Substitutions in a minibinder designed against a bacterial DNA topoisomerase

The binder covered a mostly helical surface of a bacterial ATP-hydrolyzing DNA topoisomerase, where small and hydrophobic residues lay between charged arginines and glutamates. The 82-residue minibinder faced this surface mainly with its second and third helices. All structures and effects on binding described here were computed by a structure prediction model, and are presumably sensible estimates rather than measurements.

Target sequence: MKSFPPRSIPDVRDGLTREERVVLWMLGTLERERGGRNVPTAMLYGRVVEHIDISVPELQRILARFIGPQG

Starting binder sequence: PPRPIVSKERLAEAIRELKAYFDLAVRKRKLTGQDIAFNEIVISQIDDGHENGEPKDYLDYVYTINWLIKTLKEKIAAPDNQ

The predicted pose of the binder on its target:
């Protein structure tokens, strides 16, 4: 298998915090589980809190910075 | 990973409980306008997922609901000059 980094979740060090990496990685995971459909914040939060302590408003702030109107 | 299975009926119960606490917090004026708008958005997403989503995703909504209910209960219980 040829290894290609995912385009939606960078694995290059570019100044991301740990919380930002977890959120973006989980978003990609959920998108794959949903067959590429958009992932509601309400669903994403339920998965993210299994891994890190984050409030829903903090999650939305991260998504607004990196995903834009789509996410 | 063995995730618990949540029935459609169980999620409906959780949604009703969330809406009840949200309505109470609003009536008691324990939420800012920003809090209200945020909760309305998330509840709308959960309602859509309940109606149009797949049962395997219901657990994730329940986790979010539980967090929101916890937060709402804390705000309802807080002193007025909080």
């Amino acid at each position: 298998m040829k290894s290609f980094p995912p385009r939606s979740i960078p694995d290059v060090r570019d100044g991301l915090t740990r919380e930002e990496r977890v959120v973006l990685w989980m978003l990609g995971t959920l998108e794959r589980e949903r067959g590429g459909r958009n992932v509601p914040t309400a669903m994403l939060y339920g998965r993210v809190v299994e891994h890190i302590d984050i409030s829903v408003p903090e999650l939305q702030r991260i998504l607004a910075r990196f995903i834009g109107p789509q996410g | 990973p063995p995730r618990p299975i949540v029935s459609k009926e169980r999620l409906a119960e959780a949604i009703r409980e969330l809406k009840a606490y949200f309505d109470l917090a609003v009536r008691k004026r324990k939420l800012t306008g920003q809090d209200i708008a945020f909760n309305e958005i998330v509840i709308s997403q959960i309602d859509d997922g309940h109606e149009n989503g797949e049962p395997k995703d219901y657990l994730d909504y329940v986790y979010t609901i539980n967090w929101l209910i916890k937060t709402l209960k804390e705000k309802i219980a807080a002193p007025d000059n909080q």

Each mutant was made from the incumbent, the best design up to that point, and all substitutions were in the binder.

The first mutant, D60K, replaced a third-helix aspartate that lay against target M43 and formed a salt bridge with target R47. It came out behind the starting design in the prediction. No reliable binding pose emerged, plausibly because lysine put a positive charge beside the arginine that aspartate had attracted.

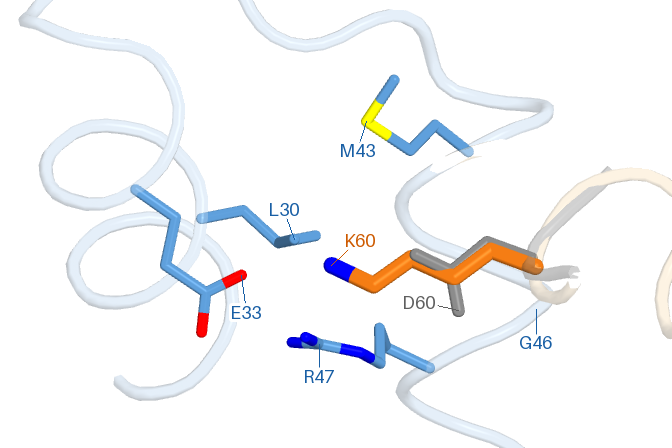
D60K overlaid on the earlier pose near target M43 and R47, with the old side chain gray, the new one orange and target residues blue. Throughout, dashed lines are the polar contacts of just the one model drawn; the description keeps to bonds found in a majority of the models.

R3A and Y61M together changed a loop arginine that paired with target E50 and lay against the like-charged R47, and a third-helix tyrosine resting on target A42 and M43. The pair was predicted to be harmful. The binder could not be placed with confidence, which might reflect loss of the salt bridge, the aromatic ring or both.

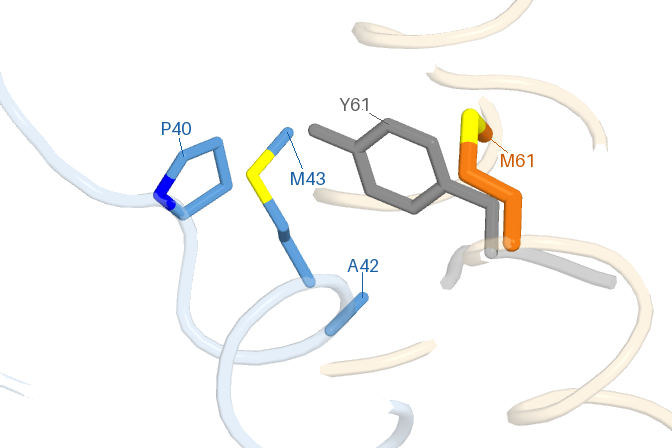
Y61M beside target P40, A42 and M43.

D60Q put a neutral amide in place of the aspartate paired with target R47. This mutant was expected to be a weaker binder than the starting design. Its position on the target was uncertain, suggesting that removing the negative charge was costly even without reversing it.

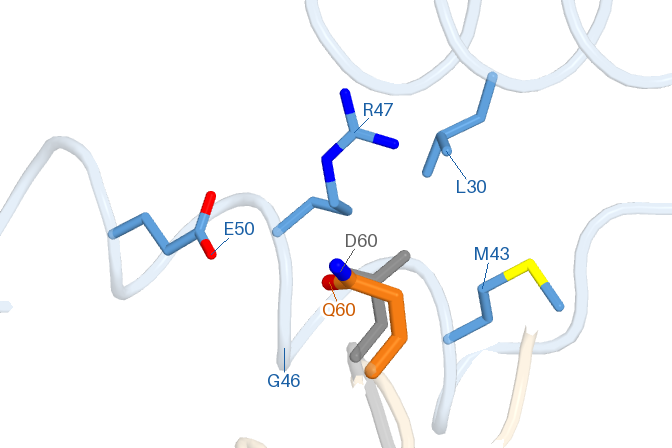
D60Q with target M43, G46, R47 and E50.

D57F exchanged another third-helix aspartate, which formed a salt bridge with target R34 and touched M43. The mutant scored far above the starting design and became the incumbent. The ring lay against target L30, E33, R34 and M43, while binder D60 now sat near the like-charged target E50. Leucine, methionine and the carbon stems of the charged residues apparently formed a hydrophobic patch whose burial was worth more than the salt bridge.

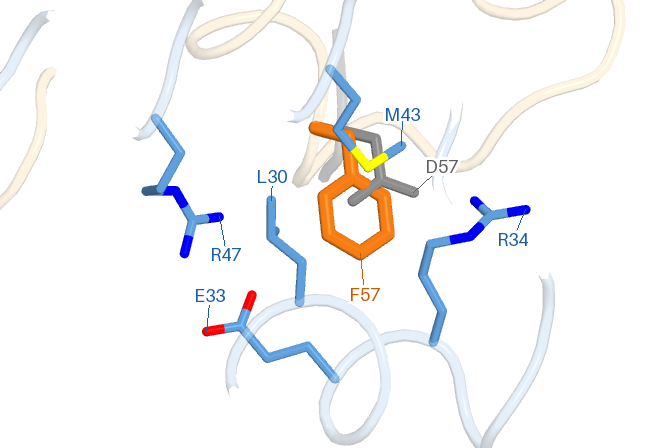
D57F among target L30, E33, R34 and M43.

In the second helix, Q45S shortened a glutamine that contacted target P40 and A42 and hydrogen-bonded to the backbone of T41 and A42. The substitution was expected to reduce affinity greatly. The model found no dependable pose, perhaps because serine was too short to cover this edge of the site.

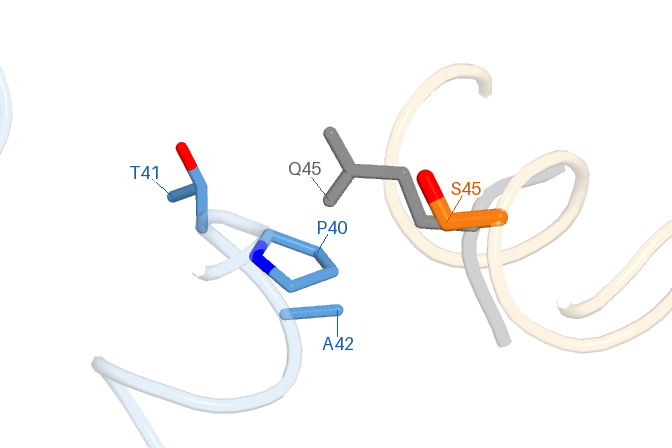
Q45S overlaid on the earlier pose beside target P40, T41 and A42.

Y63N and W67V removed two third-helix aromatics, the tyrosine lying on target G46 and E50 and the tryptophan on target Y45. The mutant came out far ahead in the prediction, and both substitutions were carried forward. Binder N63 hydrogen-bonded to target E50 and the backbone of G46, and binder V67 touched target Y45 and V49. Smaller side chains may have let the helices fit together better, although neither substitution was tested alone.

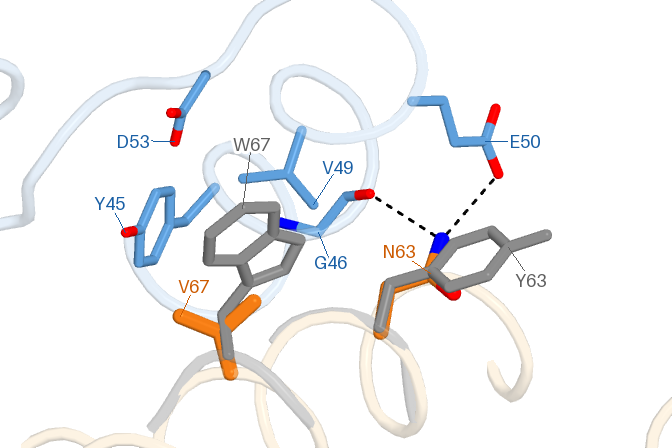
Y63N and W67V facing target Y45, G46, V49 and E50.

I46V, F57Y and N63Q altered the isoleucine on target A42, the phenylalanine on the patch around target L30, and the asparagine bonded to target G46 and E50. The set was predicted to be harmless but no real improvement, so the incumbent stayed. Binder Y57 hydrogen-bonded to target E33 and still touched M43, binder Q63 kept the asparagine's hydrogen bonds, and binder V46 only grazed target A42. Small gains and losses, here and elsewhere in the interface, seemed to cancel.

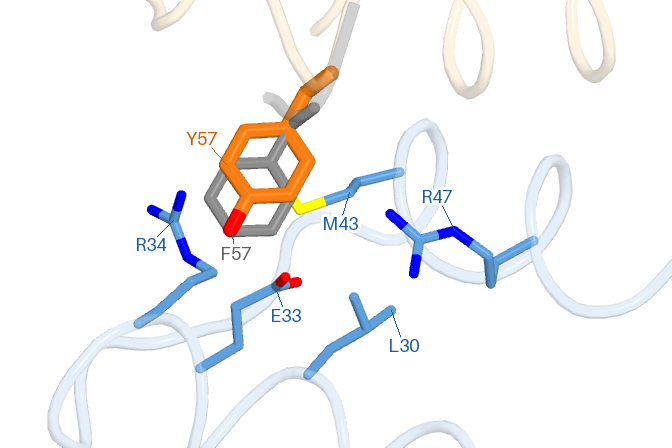
F57Y with target L30, E33, R34 and M43.

E54P changed a loop glutamate that had no persistent contact with the target in the incumbent. Predicted binding was essentially unchanged, and the substitution was not kept. Proline made no lasting contact either, and the loop apparently tolerated its more rigid backbone.

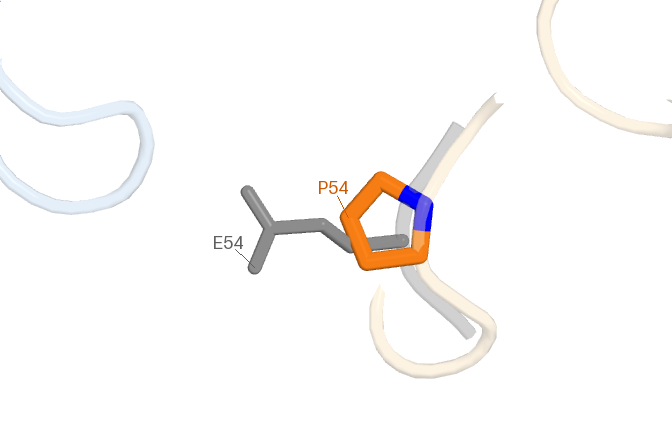
E54P, with no target residue near enough to be drawn.

Q45E, F57D and T64A were combined next. The glutamine had bonded to the backbone of target T41 and A42, the phenylalanine had covered the target L30 patch, and the third-helix threonine had bonded to the backbone of target A42 and G46. The mutant scored below the incumbent. Binder E45 retained the backbone bonds, but D57 touched only target M43, and binder A64 made little contact. Given the earlier result for D57F, loss of the ring was the likeliest cause.

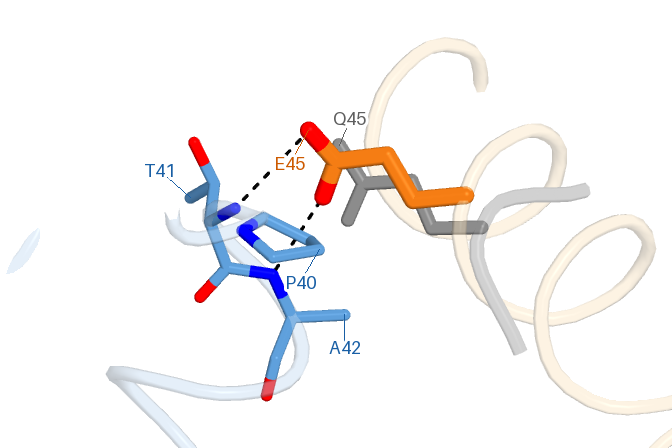
Q45E beside target P40, T41 and A42.

T64A was also combined with F38T and V42M in the second helix, where the phenylalanine had touched target V56 and Q60 and the valine only target A42. This combination was predicted to be helpful and became the incumbent. Binder M42 reached across target T41, A42, Y45 and V56, and binder T38 still met target V56. The backbone hydrogen bonds from binder positions 63 and 64 were lost. Broader packing by the flexible methionine may have outweighed them, but its contribution was not isolated.

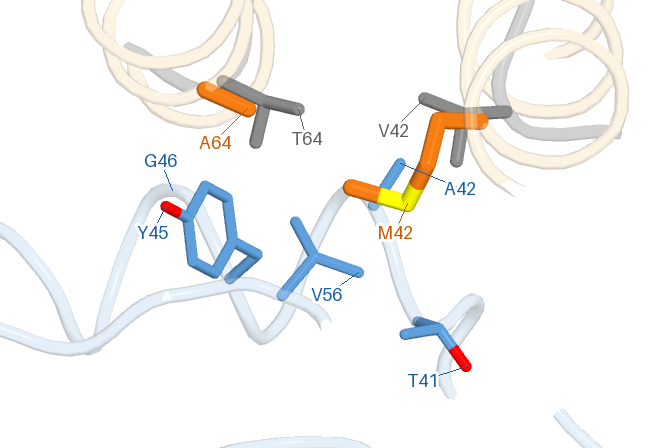
V42M and T64A with target T41, A42, Y45, G46 and V56.

E54Q, Y61F and A64H changed the free loop glutamate, the tyrosine on target A42 and M43, and the alanine that just brushed target A42, Y45 and G46. A much weaker binder was expected, and no trustworthy pose was obtained. Histidine may have been too bulky so near the target helix, though loss of the tyrosine hydroxyl could also have mattered.

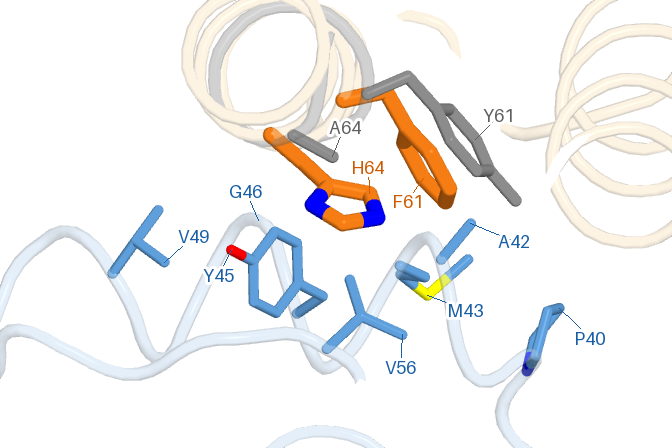
A64H and Y61F overlaid on the earlier pose near target A42, M43, Y45 and G46.

L59W, D60L and A64M replaced a leucine at the fringe of target E50, the aspartate paired with target R47, and the same lightly engaged alanine. The prediction put this mutant far behind the incumbent. All the new side chains found contacts: W59 with target R47 and E50, L60 with target L30, M43, G46 and R47, and M64 with target A42, Y45 and V56. However, the salt bridge was gone and binder M42 lost target Y45 and V56, suggesting that the two methionines competed for space.

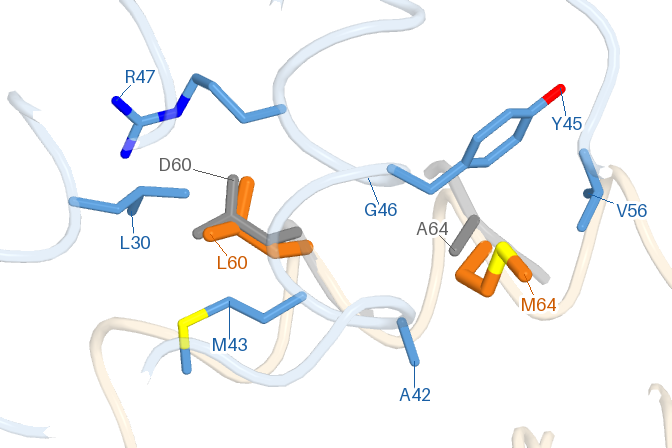
D60L and A64M among target A42, M43, Y45, R47 and V56.

Q45L and L59A substituted the glutamine bonded to the backbone of target T41 and A42 and the leucine that skimmed target E50. The mutant scored about level with the incumbent, which was retained. Binder L45 rested on target T41 and A42, binder A59 made no stable contact, and binder N63 regained its bond to target G46. Since leucine cannot form side-chain hydrogen bonds, sufficient bulk seemed to matter more than polarity at position 45.

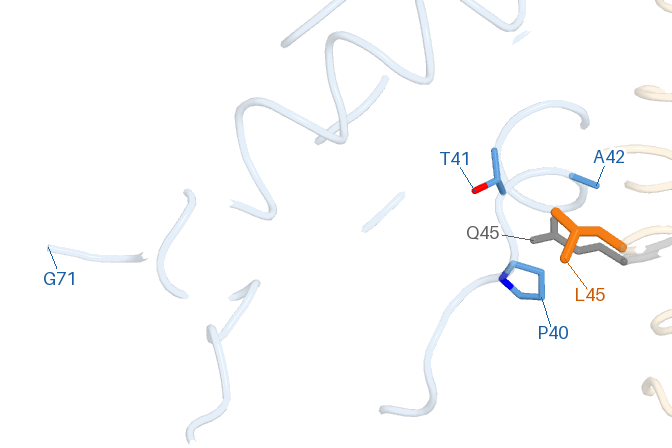
Q45L beside target P40, T41 and A42.

R3Q, Q45S and K56H altered the arginine paired with target E50, the glutamine on target P40 and A42, and a third-helix lysine hydrogen-bonded to the backbone of target E33. Together they were expected to reduce affinity. Binder Q3 and H56 no longer engaged the target, while S45 kept a backbone bond to target A42 without the glutamine's packing. This agreed with Q45S alone, although the other losses may have contributed.

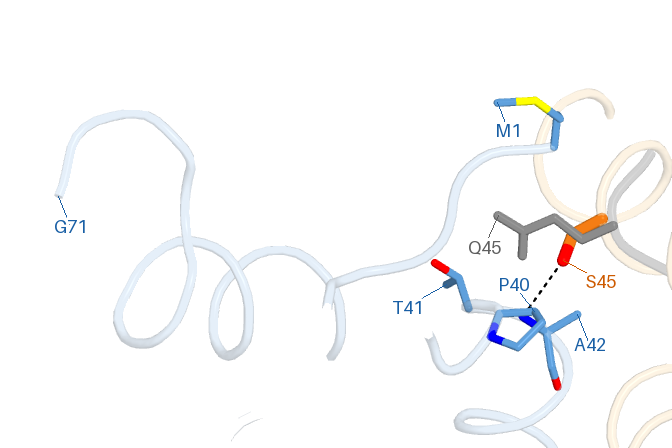
Q45S with target P40, T41, A42 and G71.

Y61K and A64S exchanged the tyrosine covering target A42 and M43 and the alanine close to target A42, Y45 and G46. The pair was predicted to be very harmful, and the binding geometry was left unresolved. Because the similarly polar threonine had been accommodated at position 64, a charge in place of the ring at 61 seemed the more probable cause.

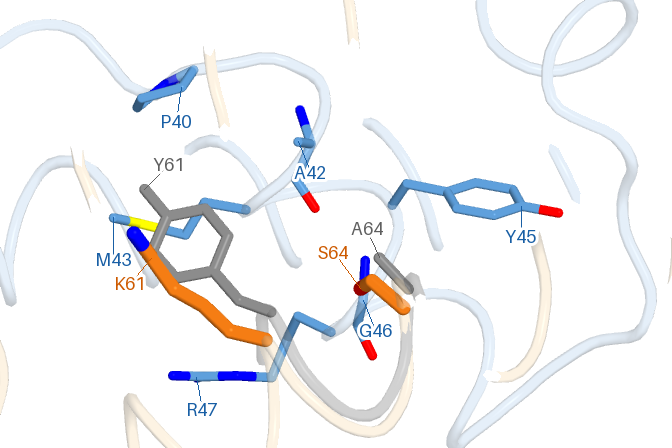
A64S and Y61K overlaid on the earlier pose near target A42, M43, Y45 and G46.

D60S and N63R replaced the aspartate that bridged to target R47 and the asparagine that touched target G46 and hydrogen-bonded to E50. The mutant came out behind in the prediction. Binder S60 still contacted target M43 and R47, and binder R63 formed a salt bridge with target E50. The new ion pair apparently did not make up for the one removed.

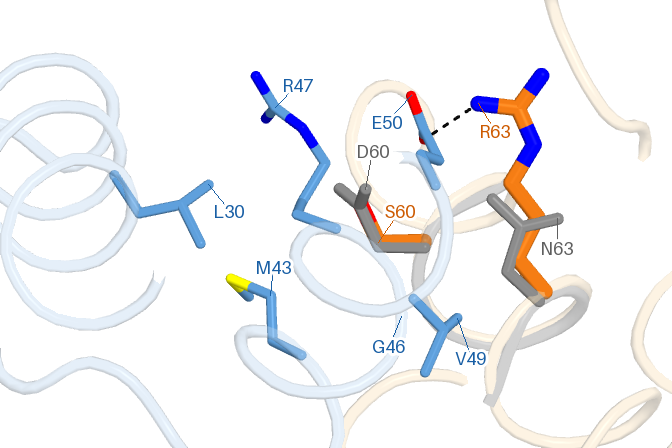
D60S and N63R facing target M43, G46, R47 and E50.

The best design overall carried F38T, V42M, D57F, Y63N, T64A and W67V. It scored far above the starting design, and its interface was predicted with confidence.

Final binder sequence: PPRPIVSKERLAEAIRELKAYFDLAVRKRKLTGQDIATNEIMISQIDDGHENGEPKFYLDYVNAINVLIKTLKEKIAAPDNQ

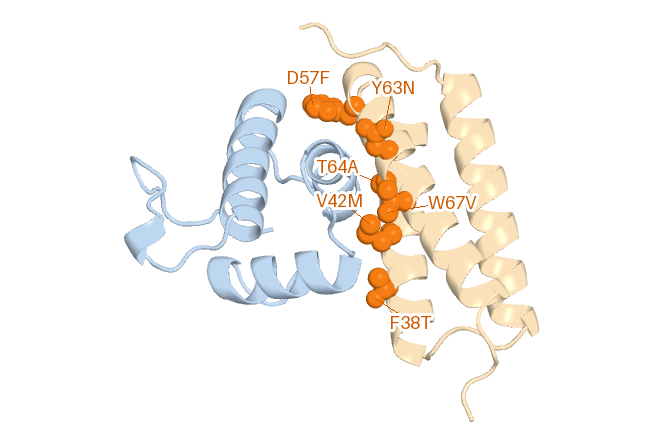
The whole final complex, with the target pale blue, the binder pale orange and side chains that differ from the start as orange spheres.

The predictions favored an aromatic ring at binder position 57, over the patch around target L30 and M43, and aspartate at 60, opposite target R47. They also favored keeping tyrosine at 61 on target A42 and M43, and arginine at 3 near target E50, although these were changed only in combinations. In the second helix, the preferred designs had methionine at 42, reaching target Y45 and V56, and a side chain as large as glutamine or leucine at 45. Along the target helix bearing G46, they had modest side chains: an amide at binder position 63, alanine or threonine at 64, and valine at 67. The changes to avoid, as modelled, were removing the negative charge at 60, returning to aspartate at 57, shortening 45 to serine and, less certainly, replacing the tyrosine at 61 or crowding 64 with a bulky residue.